# Side-chain requirements of an antibody Fv against a DUF6916 domain-containing protein

The target was a DUF6916 domain-containing protein from Rhodospirillales.

Target sequence: MTHPPSHALTLADLAAGHFEPLVNQVFRVRWPKTSEDLVLESVKIGPQDGYPGSARQPFSLIFNGTTPGLLLHQHIHPLDHDDLGRQEVFLVPIGQNADGTFRYQASFN

Starting Fv, numbered sequentially along each chain: VH: QITLKESGPTLVKPTQTLTLTCTFSGFSESPDRISISWIRQPPGKALEWLALIFGKDKNHNNPSLKSRLTVTKDTSKNQVVLTMTNMDPVDTATYYCARVGYLFYFDYWGQGTLVTVSS VL: DIQMTQSPSSLSTSVGDRVTITCRASQGNKNGVAWYQQKPGKAPKLLIYEDDVLQSGVASRFSGSGSGTDFTFTISSLQPEDVATYFCQQSPGFQSTFGQGTKLEIK

The predicted pose of the binder on its target:
Amino acid sequence: MTHPPSHALTLADLAAGHFEPLVNQVFRVRWPKTSEDLVLESVKIGPQDGYPGSARQPFSLIFNGTTPGLLLHQHIHPLDHDDLGRQEVFLVPIGQNADGTFRYQASFN
Amino acid sequence: QITLKESGPTLVKPTQTLTLTCTFSGFSESPDRISISWIRQPPGKALEWLALIFGKDKNHNNPSLKSRLTVTKDTSKNQVVLTMTNMDPVDTATYYCARVGYLFYFDYWGQGTLVTVSS
Amino acid sequence: DIQMTQSPSSLSTSVGDRVTITCRASQGNKNGVAWYQQKPGKAPKLLIYEDDVLQSGVASRFSGSGSGTDFTFTISSLQPEDVATYFCQQSPGFQSTFGQGTKLEIK
């Protein structure tokens, strides 16, 4: 197993391929009192003819929260995963699931 | 230095439309990542949340006022604009804009602007 | 509708006294409660969020506690500069509501 150190990758180095094997895995958001587990639902690849100035193929991640009624508002959130370490990720809430948990999107250009 | 400033008219006649602008600056995040709420306070009374705007076009209004409220964001000007229709003397209040934290609390506030609605 | 019932509505006490203010939410809420201080003519200032987390730069005499629907704000030893109105706030989902406020004065 090649588990990189928790800070081996920066946000700019991440590509869809780093996340695709992690679908259905848990990412943890940690604040002083509040924590939330996010399950990676899917990885969406950006358009074929992506933005010309982009350093990488655009992609987005869809996460589902696991705590009914807990809404993480739009913010840069600290996401932890054993394989990727801690990443400061901008999350946008995009809806509420039938069970009361919330759904989120993160976009990477 | 992080700031928010409310601007707009201080006197409005009943039935007129109020337009207030919140100009924000000094945040390290890009303007499209700043989440803003409007809150008002009638003189001597409690705070009342009015609206939330975040992302490019995502917003939520207080249900008791939602038909009267429109909130828009102009990221090129670092501005959020509140429009409130059919003003009434009961809408006399100090209007604040505030930055929303990661759990919908308000960590930075503008100084507020008093809007008086009278005939 | 979502409501916060705050008590007492006013309180007059002495410097050095312990002050307790309570809020009751009409519904449970996972995002927690925030507490604000508002001095006359000024905007509110966040003191506490997530029930009991002190905002940076806020004096340690301020504290919060509670869970579910019942929340408490405490000043352990009242200082002259603490004369203000205090508000609680909760934000279930994408909505927010404030308590009616507690006006705190010194005898």

All structures and binding outcomes described here were computational predictions, and none was measured.

## The light-chain loops and heavy CDR-H3

The first design, light K30N in CDR-L1, was predicted to bind far more weakly than the starting Fv, which remained the running best. The lysine had rested against target loop residues G69 and L70, whereas the variant could not be placed reliably. Asparagine, shorter and uncharged, may have lacked the reach to cover this loop.

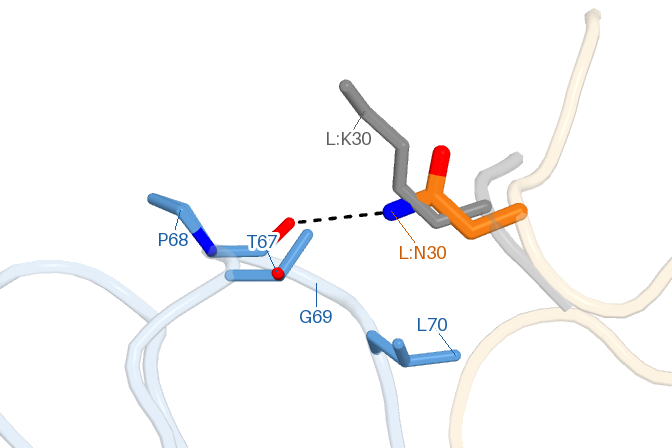
Light K30N beside target T67, P68, G69 and L70, with the old side chain in gray, the new one in orange and target residues in blue. Only one of the repeated predictions is pictured each time, with dashes for its possible hydrogen bonds; only those that persist from model to model count as bonds in the text.

Modeling suggested that, with heavy Y102L and light E50M, the binder lost much of its affinity. Heavy Y102, in CDR-H3, had lain against target W31 and H75 and shared a main-chain hydrogen bond with target H73. Light E50, in CDR-L2, had touched target K33 and hydrogen-bonded to the side chain and backbone of target T34. An aromatic ring and a carboxylate disappeared together and no dependable complex emerged, so neither could be blamed alone.

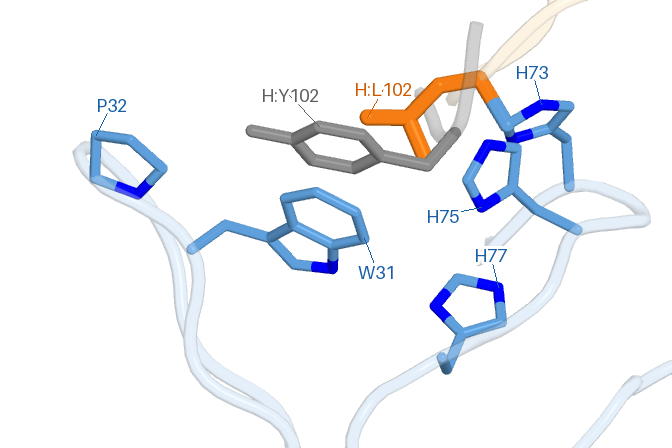
Heavy Y102L with target W31, P32, H73, H75 and H77.

When light E50D was introduced by itself, the prediction was much looser binding. Aspartate kept the negative charge but was one methylene shorter. Although the bound arrangement was uncertain, a plausible reading was that the carboxylate needed the full length of glutamate to reach target T34.

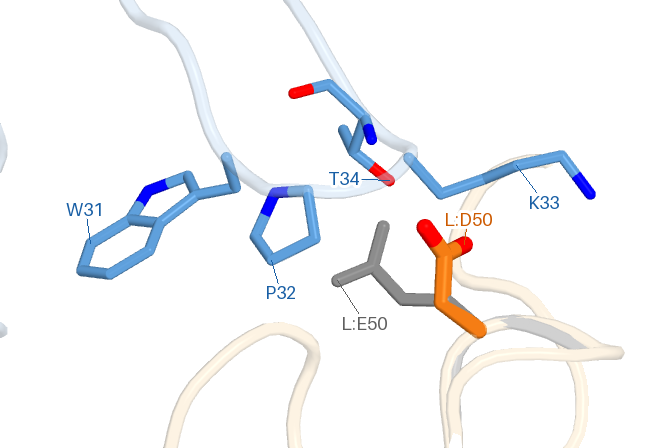
Light E50D, laid onto the earlier design's pose, with target W31, P32, K33 and T34.

Introducing heavy S35G, heavy Y102H and light G93I sharply lowered the computed affinity. Heavy S35 in CDR-H1 had only grazed target Q74, as light G93 in CDR-L3 had grazed target L71 and F102. The smaller, more polar histidine ring may have covered target W31 and H75 poorly, but the model gave no trustworthy geometry and the three effects could not be separated.

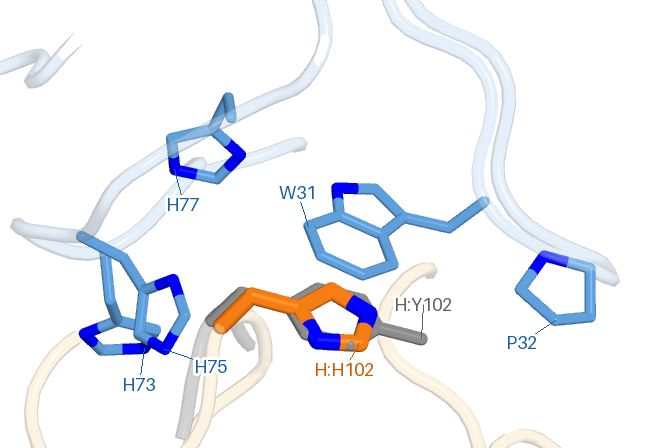
Heavy Y102H among target W31, P32, H73, H75 and H77.

## The heavy-chain loops and the target strands

With heavy D32G and R33Y in CDR-H1 and heavy L103S in CDR-H3, the expected result was a loss of binding. Heavy position 32 stayed marginal. Heavy Y33 kept the arginine's contact with target F90 and added target I76, but lacked its backbone hydrogen bond to target Q74. Serine gave up the leucine's hydrophobic contact with target L72, and light E50 lost its bond to the target T34 backbone. These losses apparently outweighed the added packing.

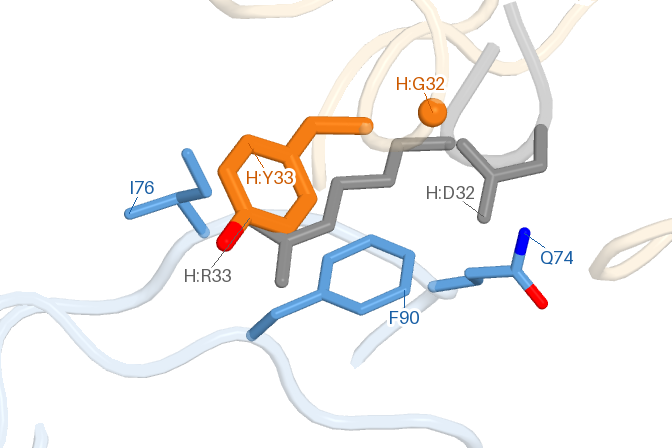
Heavy R33Y and D32G near target Q74, I76 and F90.

After heavy K58R in CDR-H2, predicted binding was comparable to that of the running best. The side chain stayed long and positive, and moved from target V92 to target I94, while heavy L103 came away from target L72. The exchange offered no evident advantage and was not adopted.

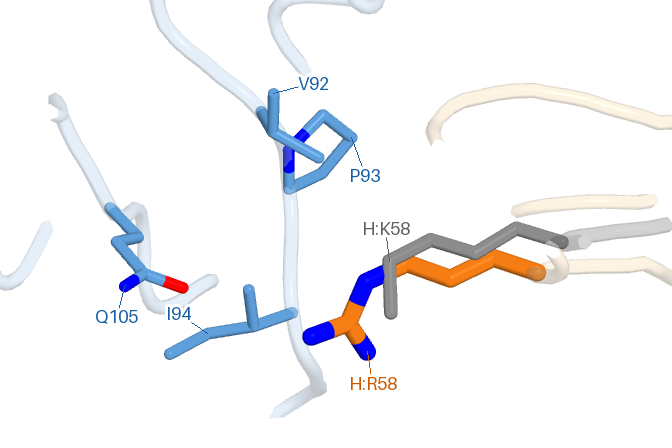
Heavy K58R alongside target V92, P93, I94 and Q105.

## Around the target loops

The heavy Y102R variant was predicted to bind far more weakly than the running best. No reliable complex was obtained, but this substitution isolated the tyrosine. Arginine was also large, so size alone seemed insufficient: a flexible, charged side chain was probably a poor replacement for a ring against target W31 and H75.

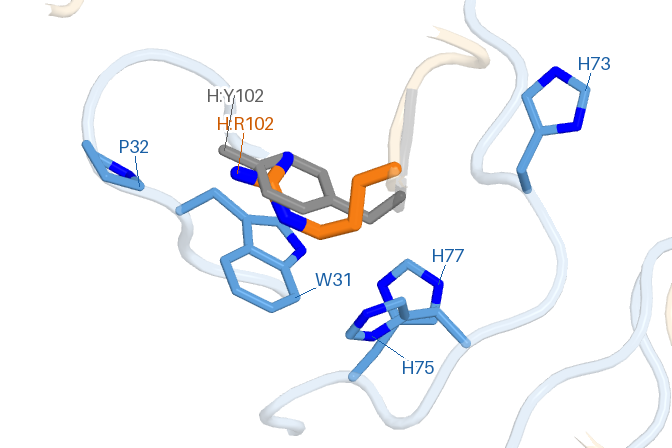
Heavy Y102R, superposed on the earlier design's pose, with target W31, P32, H73, H75 and H77.

Modeling indicated that the binder lost a great deal of affinity upon light K30H, E50F and G93Y. Rings replaced the lysine beside target G69 and L70, the glutamate bonded to target T34, and a glycine near target L71. Lost hydrogen bonds or crowding could each have contributed, and the uncertain placement of the variant left the cause open.

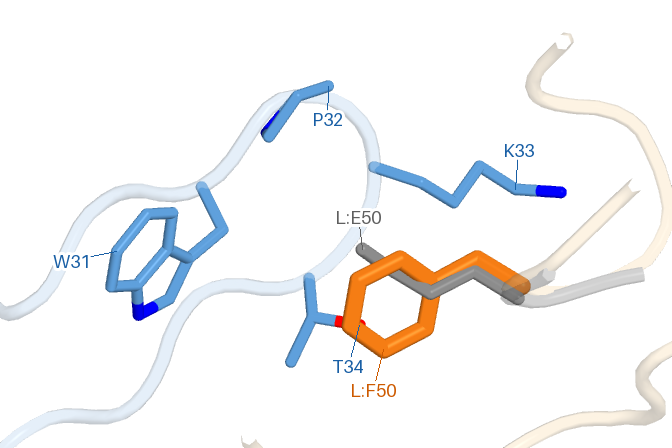
Light E50F, overlaid on the earlier design's pose, with target W31, P32, K33 and T34.

When heavy F104L, light K30A and light N31R were combined, much looser binding was predicted. Heavy F104 in CDR-H3 had only skimmed target H73, but light N31 in CDR-L1 had hydrogen-bonded to the backbone of target L71. Replacing it while truncating light K30 may have released this target loop, although no convincing structure was available to confirm that.

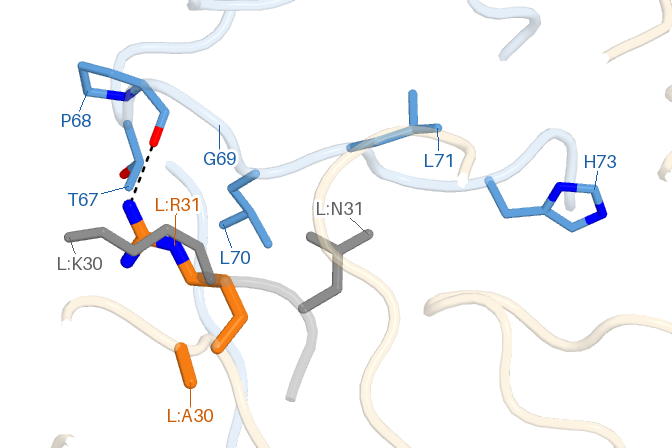
Light N31R and K30A with target T67, P68, G69, L70, L71 and H73.

Introducing heavy Y102Q alone greatly lowered the modeled affinity and left the binding mode unresolved. Because glutamine was neutral, positive charge could not explain both this result and the arginine one. The simpler inference was that both lacked the broad aromatic surface that had met target W31 and H75.

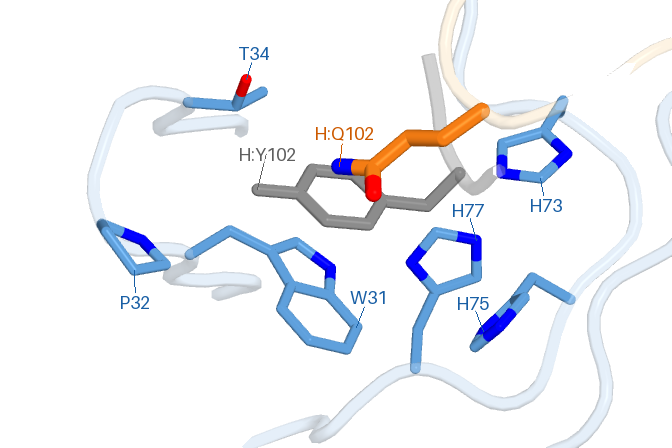
Heavy Y102Q with target W31, P32, T34, H73, H75 and H77.

With heavy R33E and light V53I, the computed result was a severe loss of binding. The first reversed the charge of a residue that had engaged target Q74 and F90, and the second added a methyl group in CDR-L2 beside target K33. The charge reversal was chemically the more drastic, but this pair, which yielded no credible complex, could not establish responsibility.

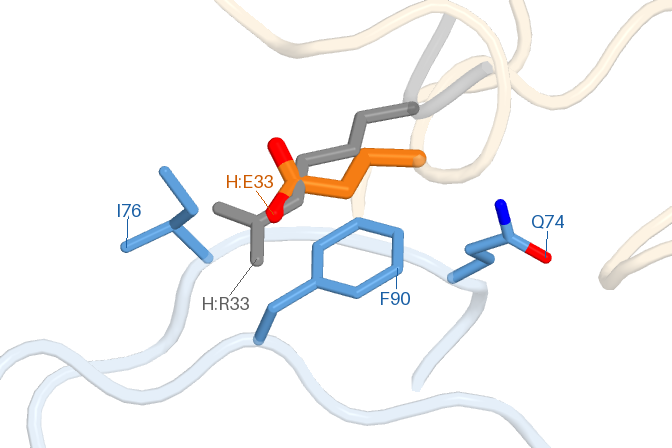
Heavy R33E near target Q74, I76 and F90.

## The surfaces around target H73 and K33

After heavy F54Y, K58R and V100I, binding was predicted to be better, and this design became the running best. In CDR-H2, heavy Y54 preserved the phenylalanine's contacts with target Q74, V92 and P93, reached target H73 and hydrogen-bonded to the target P93 backbone, presumably through its new hydroxyl. In CDR-H3, heavy I100 met target H73, whereas the smaller valine had made no lasting contact. Heavy R58 again moved to target I94.

Elsewhere, heavy F104 settled against target L71 and light F94 left target F102. Since heavy K58R had been about neutral alone, the gain probably involved one or both of the other substitutions, each a modest extension of an existing side chain.

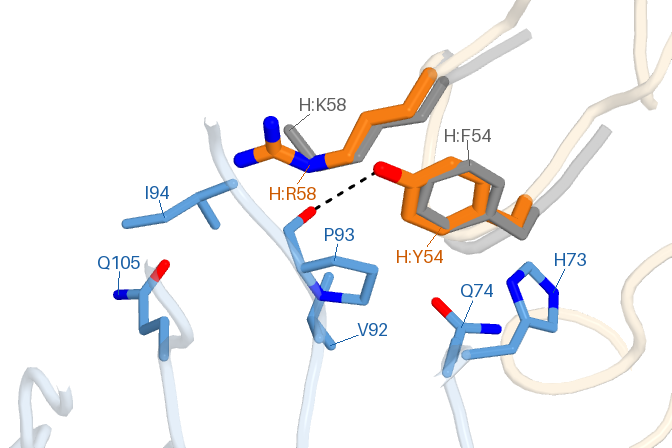
Heavy F54Y and K58R with target H73, Q74, V92, P93, I94 and Q105.

The variant adding heavy Y102S and light G93I was expected to bind far more weakly than the new running best. Serine still touched target W31 and H75 and kept the main-chain bond to target H73. Light I93 gained contacts with target G69 and F102, and heavy L103 with target W31. The contacts therefore did not explain the loss, though a serine could touch the same neighbors as a tyrosine while burying much less surface.

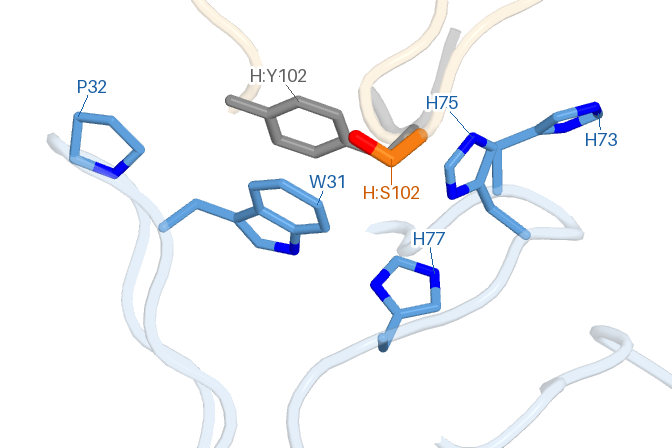
Heavy Y102S beside target W31, P32, H73, H75 and H77.

Modeling suggested that affinity fell steeply upon heavy R33I, light D52W and light V53G. In CDR-L2, light D52 had formed a salt bridge with target K33, and light V53 had leaned on target P32 and K33. Tryptophan could not supply that charge, nor glycine that packing, and the heavy-chain arginine beside target F90 was gone too. The variant had no well-defined placement, and the individual costs remained unknown.

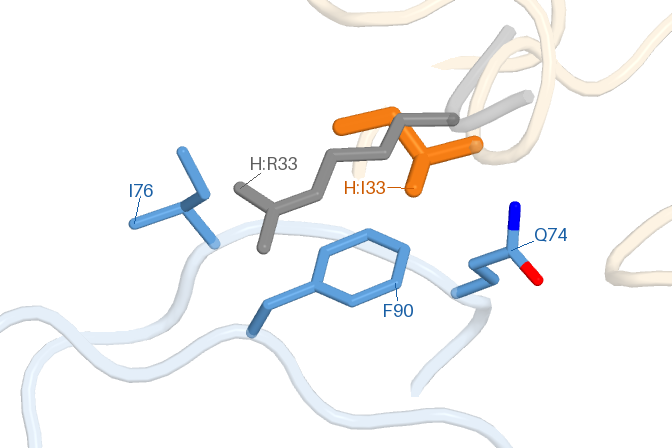
Heavy R33I with target Q74, I76 and F90.

When light V53I and S96T were introduced, tighter binding was predicted, and both were carried forward. Light I53 contacted target P32 and K33 just as valine had, while light position 96 in CDR-L3 made no persistent target contact before or after. Fuller packing or an indirect effect on loop shape was possible, but the contacts showed neither. The result did suggest that heavy R33E had been the harmful partner in the earlier pairing with light V53I.

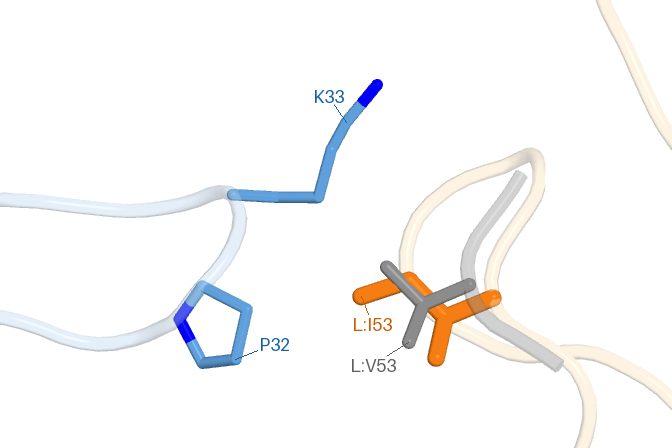
Light V53I beside target P32 and K33.

## Heavy CDR-H3 and its neighbors

Introducing heavy F104G raised the predicted affinity and gave a new running best. The phenylalanine had lain against target L71 and H73, whereas glycine scarcely reached the latter. New hydrogen bonds joined heavy S35 to the target Q74 backbone, heavy Y54 to target H73, and the light E50 backbone to target K33. In exchange, heavy R33 lost its backbone bond to target Q74, and heavy S35 lost its bond and packing with target H73. Removing the ring may have let the surrounding loops settle more favorably.

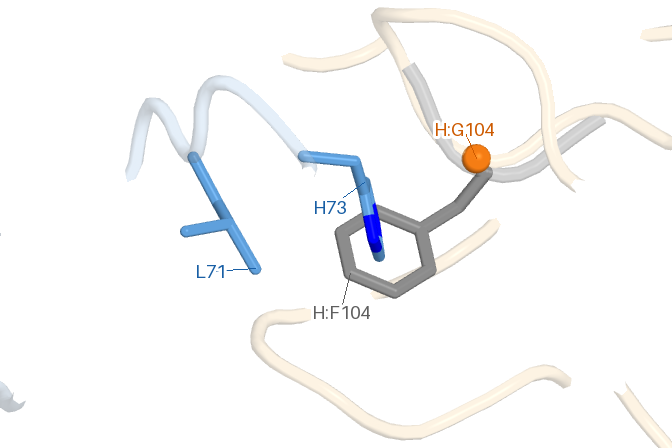
Heavy F104G with target L71 and H73.

With heavy G104D, the modeled result was a loss of binding, so glycine was retained. Aspartate formed its own hydrogen bond to target H73, but heavy Y54 lost its bond to that histidine and returned to target V92 and the P93 backbone. Heavy R33 regained its bond to target Q74, while heavy S35 and light E50 lost theirs to the backbones of target Q74 and T34, respectively. A side chain here seemed to undo much of the rearrangement that glycine had allowed.

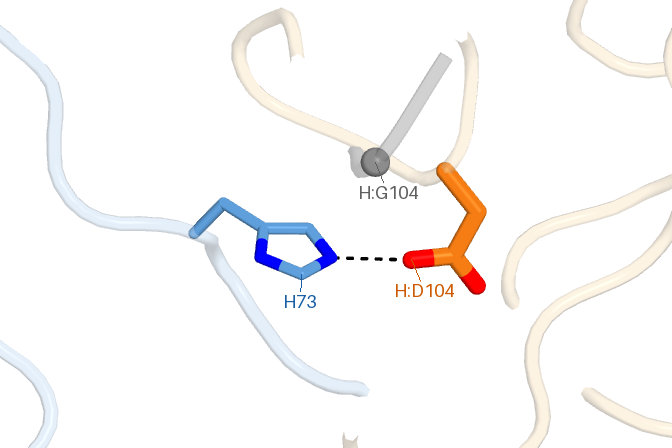
Heavy G104D next to target H73.

After heavy L52S and Y102V, predicted binding was far poorer, and the running best stood. Heavy position 52 in CDR-H2 lost its faint contact with target H73. Valine kept the tyrosine's partners and added target H77, and CDR-L2 gained contacts with target P32 and K33. However, heavy S35 lost its hydrogen bonds to target Q74, and heavy Y54 left target P93. The outcome fitted a need for tyrosine at heavy 102, although heavy L52S may have shared the cost.

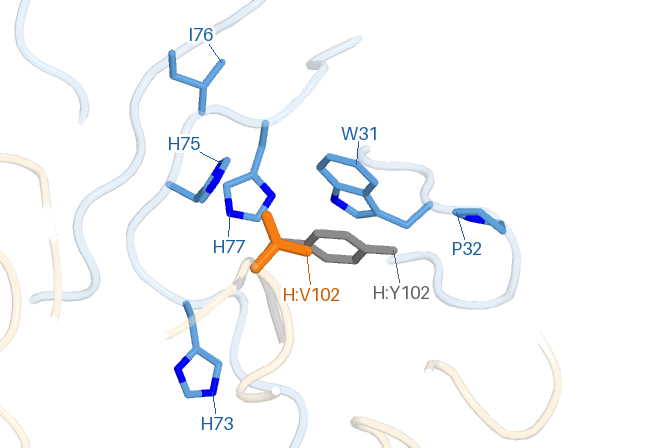
Heavy Y102V with target W31, P32, H73, H75, I76 and H77.

## The interface as a whole

The best design overall carried heavy F54Y, K58R, V100I and F104G with light V53I and S96T. It was predicted to bind far better than the starting Fv, and its interface was modeled with confidence.

Final sequence: VH: QITLKESGPTLVKPTQTLTLTCTFSGFSESPDRISISWIRQPPGKALEWLALIYGKDRNHNNPSLKSRLTVTKDTSKNQVVLTMTNMDPVDTATYYCARIGYLGYFDYWGQGTLVTVSS VL: DIQMTQSPSSLSTSVGDRVTITCRASQGNKNGVAWYQQKPGKAPKLLIYEDDILQSGVASRFSGSGSGTDFTFTISSLQPEDVATYFCQQSPGFQTTFGQGTKLEIK

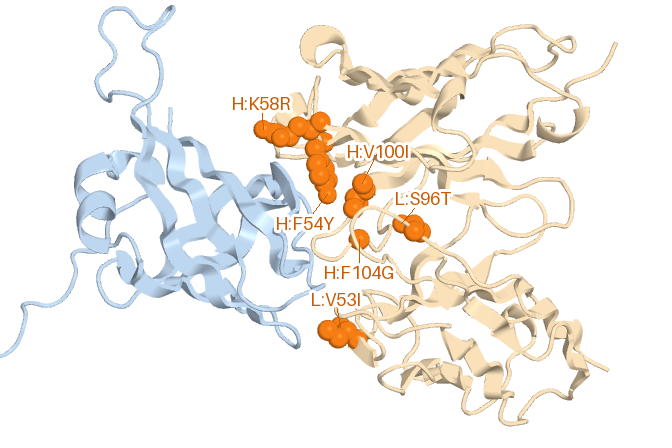
The whole final complex, with the target in pale blue, the binder in pale orange and side chains that differ from the start as orange spheres.

The predictions most consistently favored tyrosine at heavy 102, against target W31 and H75. Every design that replaced it fared far worse, although only arginine and glutamine were tested alone. Single substitutions also supported long side chains at two light positions: lysine at 30, along target T67, G69 and L70, and glutamate at 50, reaching target T34. In the favored model, light D51 and D52 formed salt bridges with target K33, with light I53 packed alongside. Light N31 bonded to the target L71 backbone, light F94 covered target L71, P93 and F102, and heavy R33 lay on target F90, though none of these roles was tested in isolation.

Around target H73 and Q74, the predictions favored a hydrogen-bonding aromatic at heavy 54 together with isoleucine at heavy 100, while heavy S35 supplied polar contacts. They preferred glycine to phenylalanine or aspartate at heavy 104, and accepted lysine or arginine at heavy 58. They disfavored replacing heavy Y102, shortening light K30 or E50 and, less certainly, placing an acid at heavy 33 or stripping charge and packing from around target K33. An added contact was no guarantee of better predicted binding, particularly when neighboring hydrogen bonds were lost with it.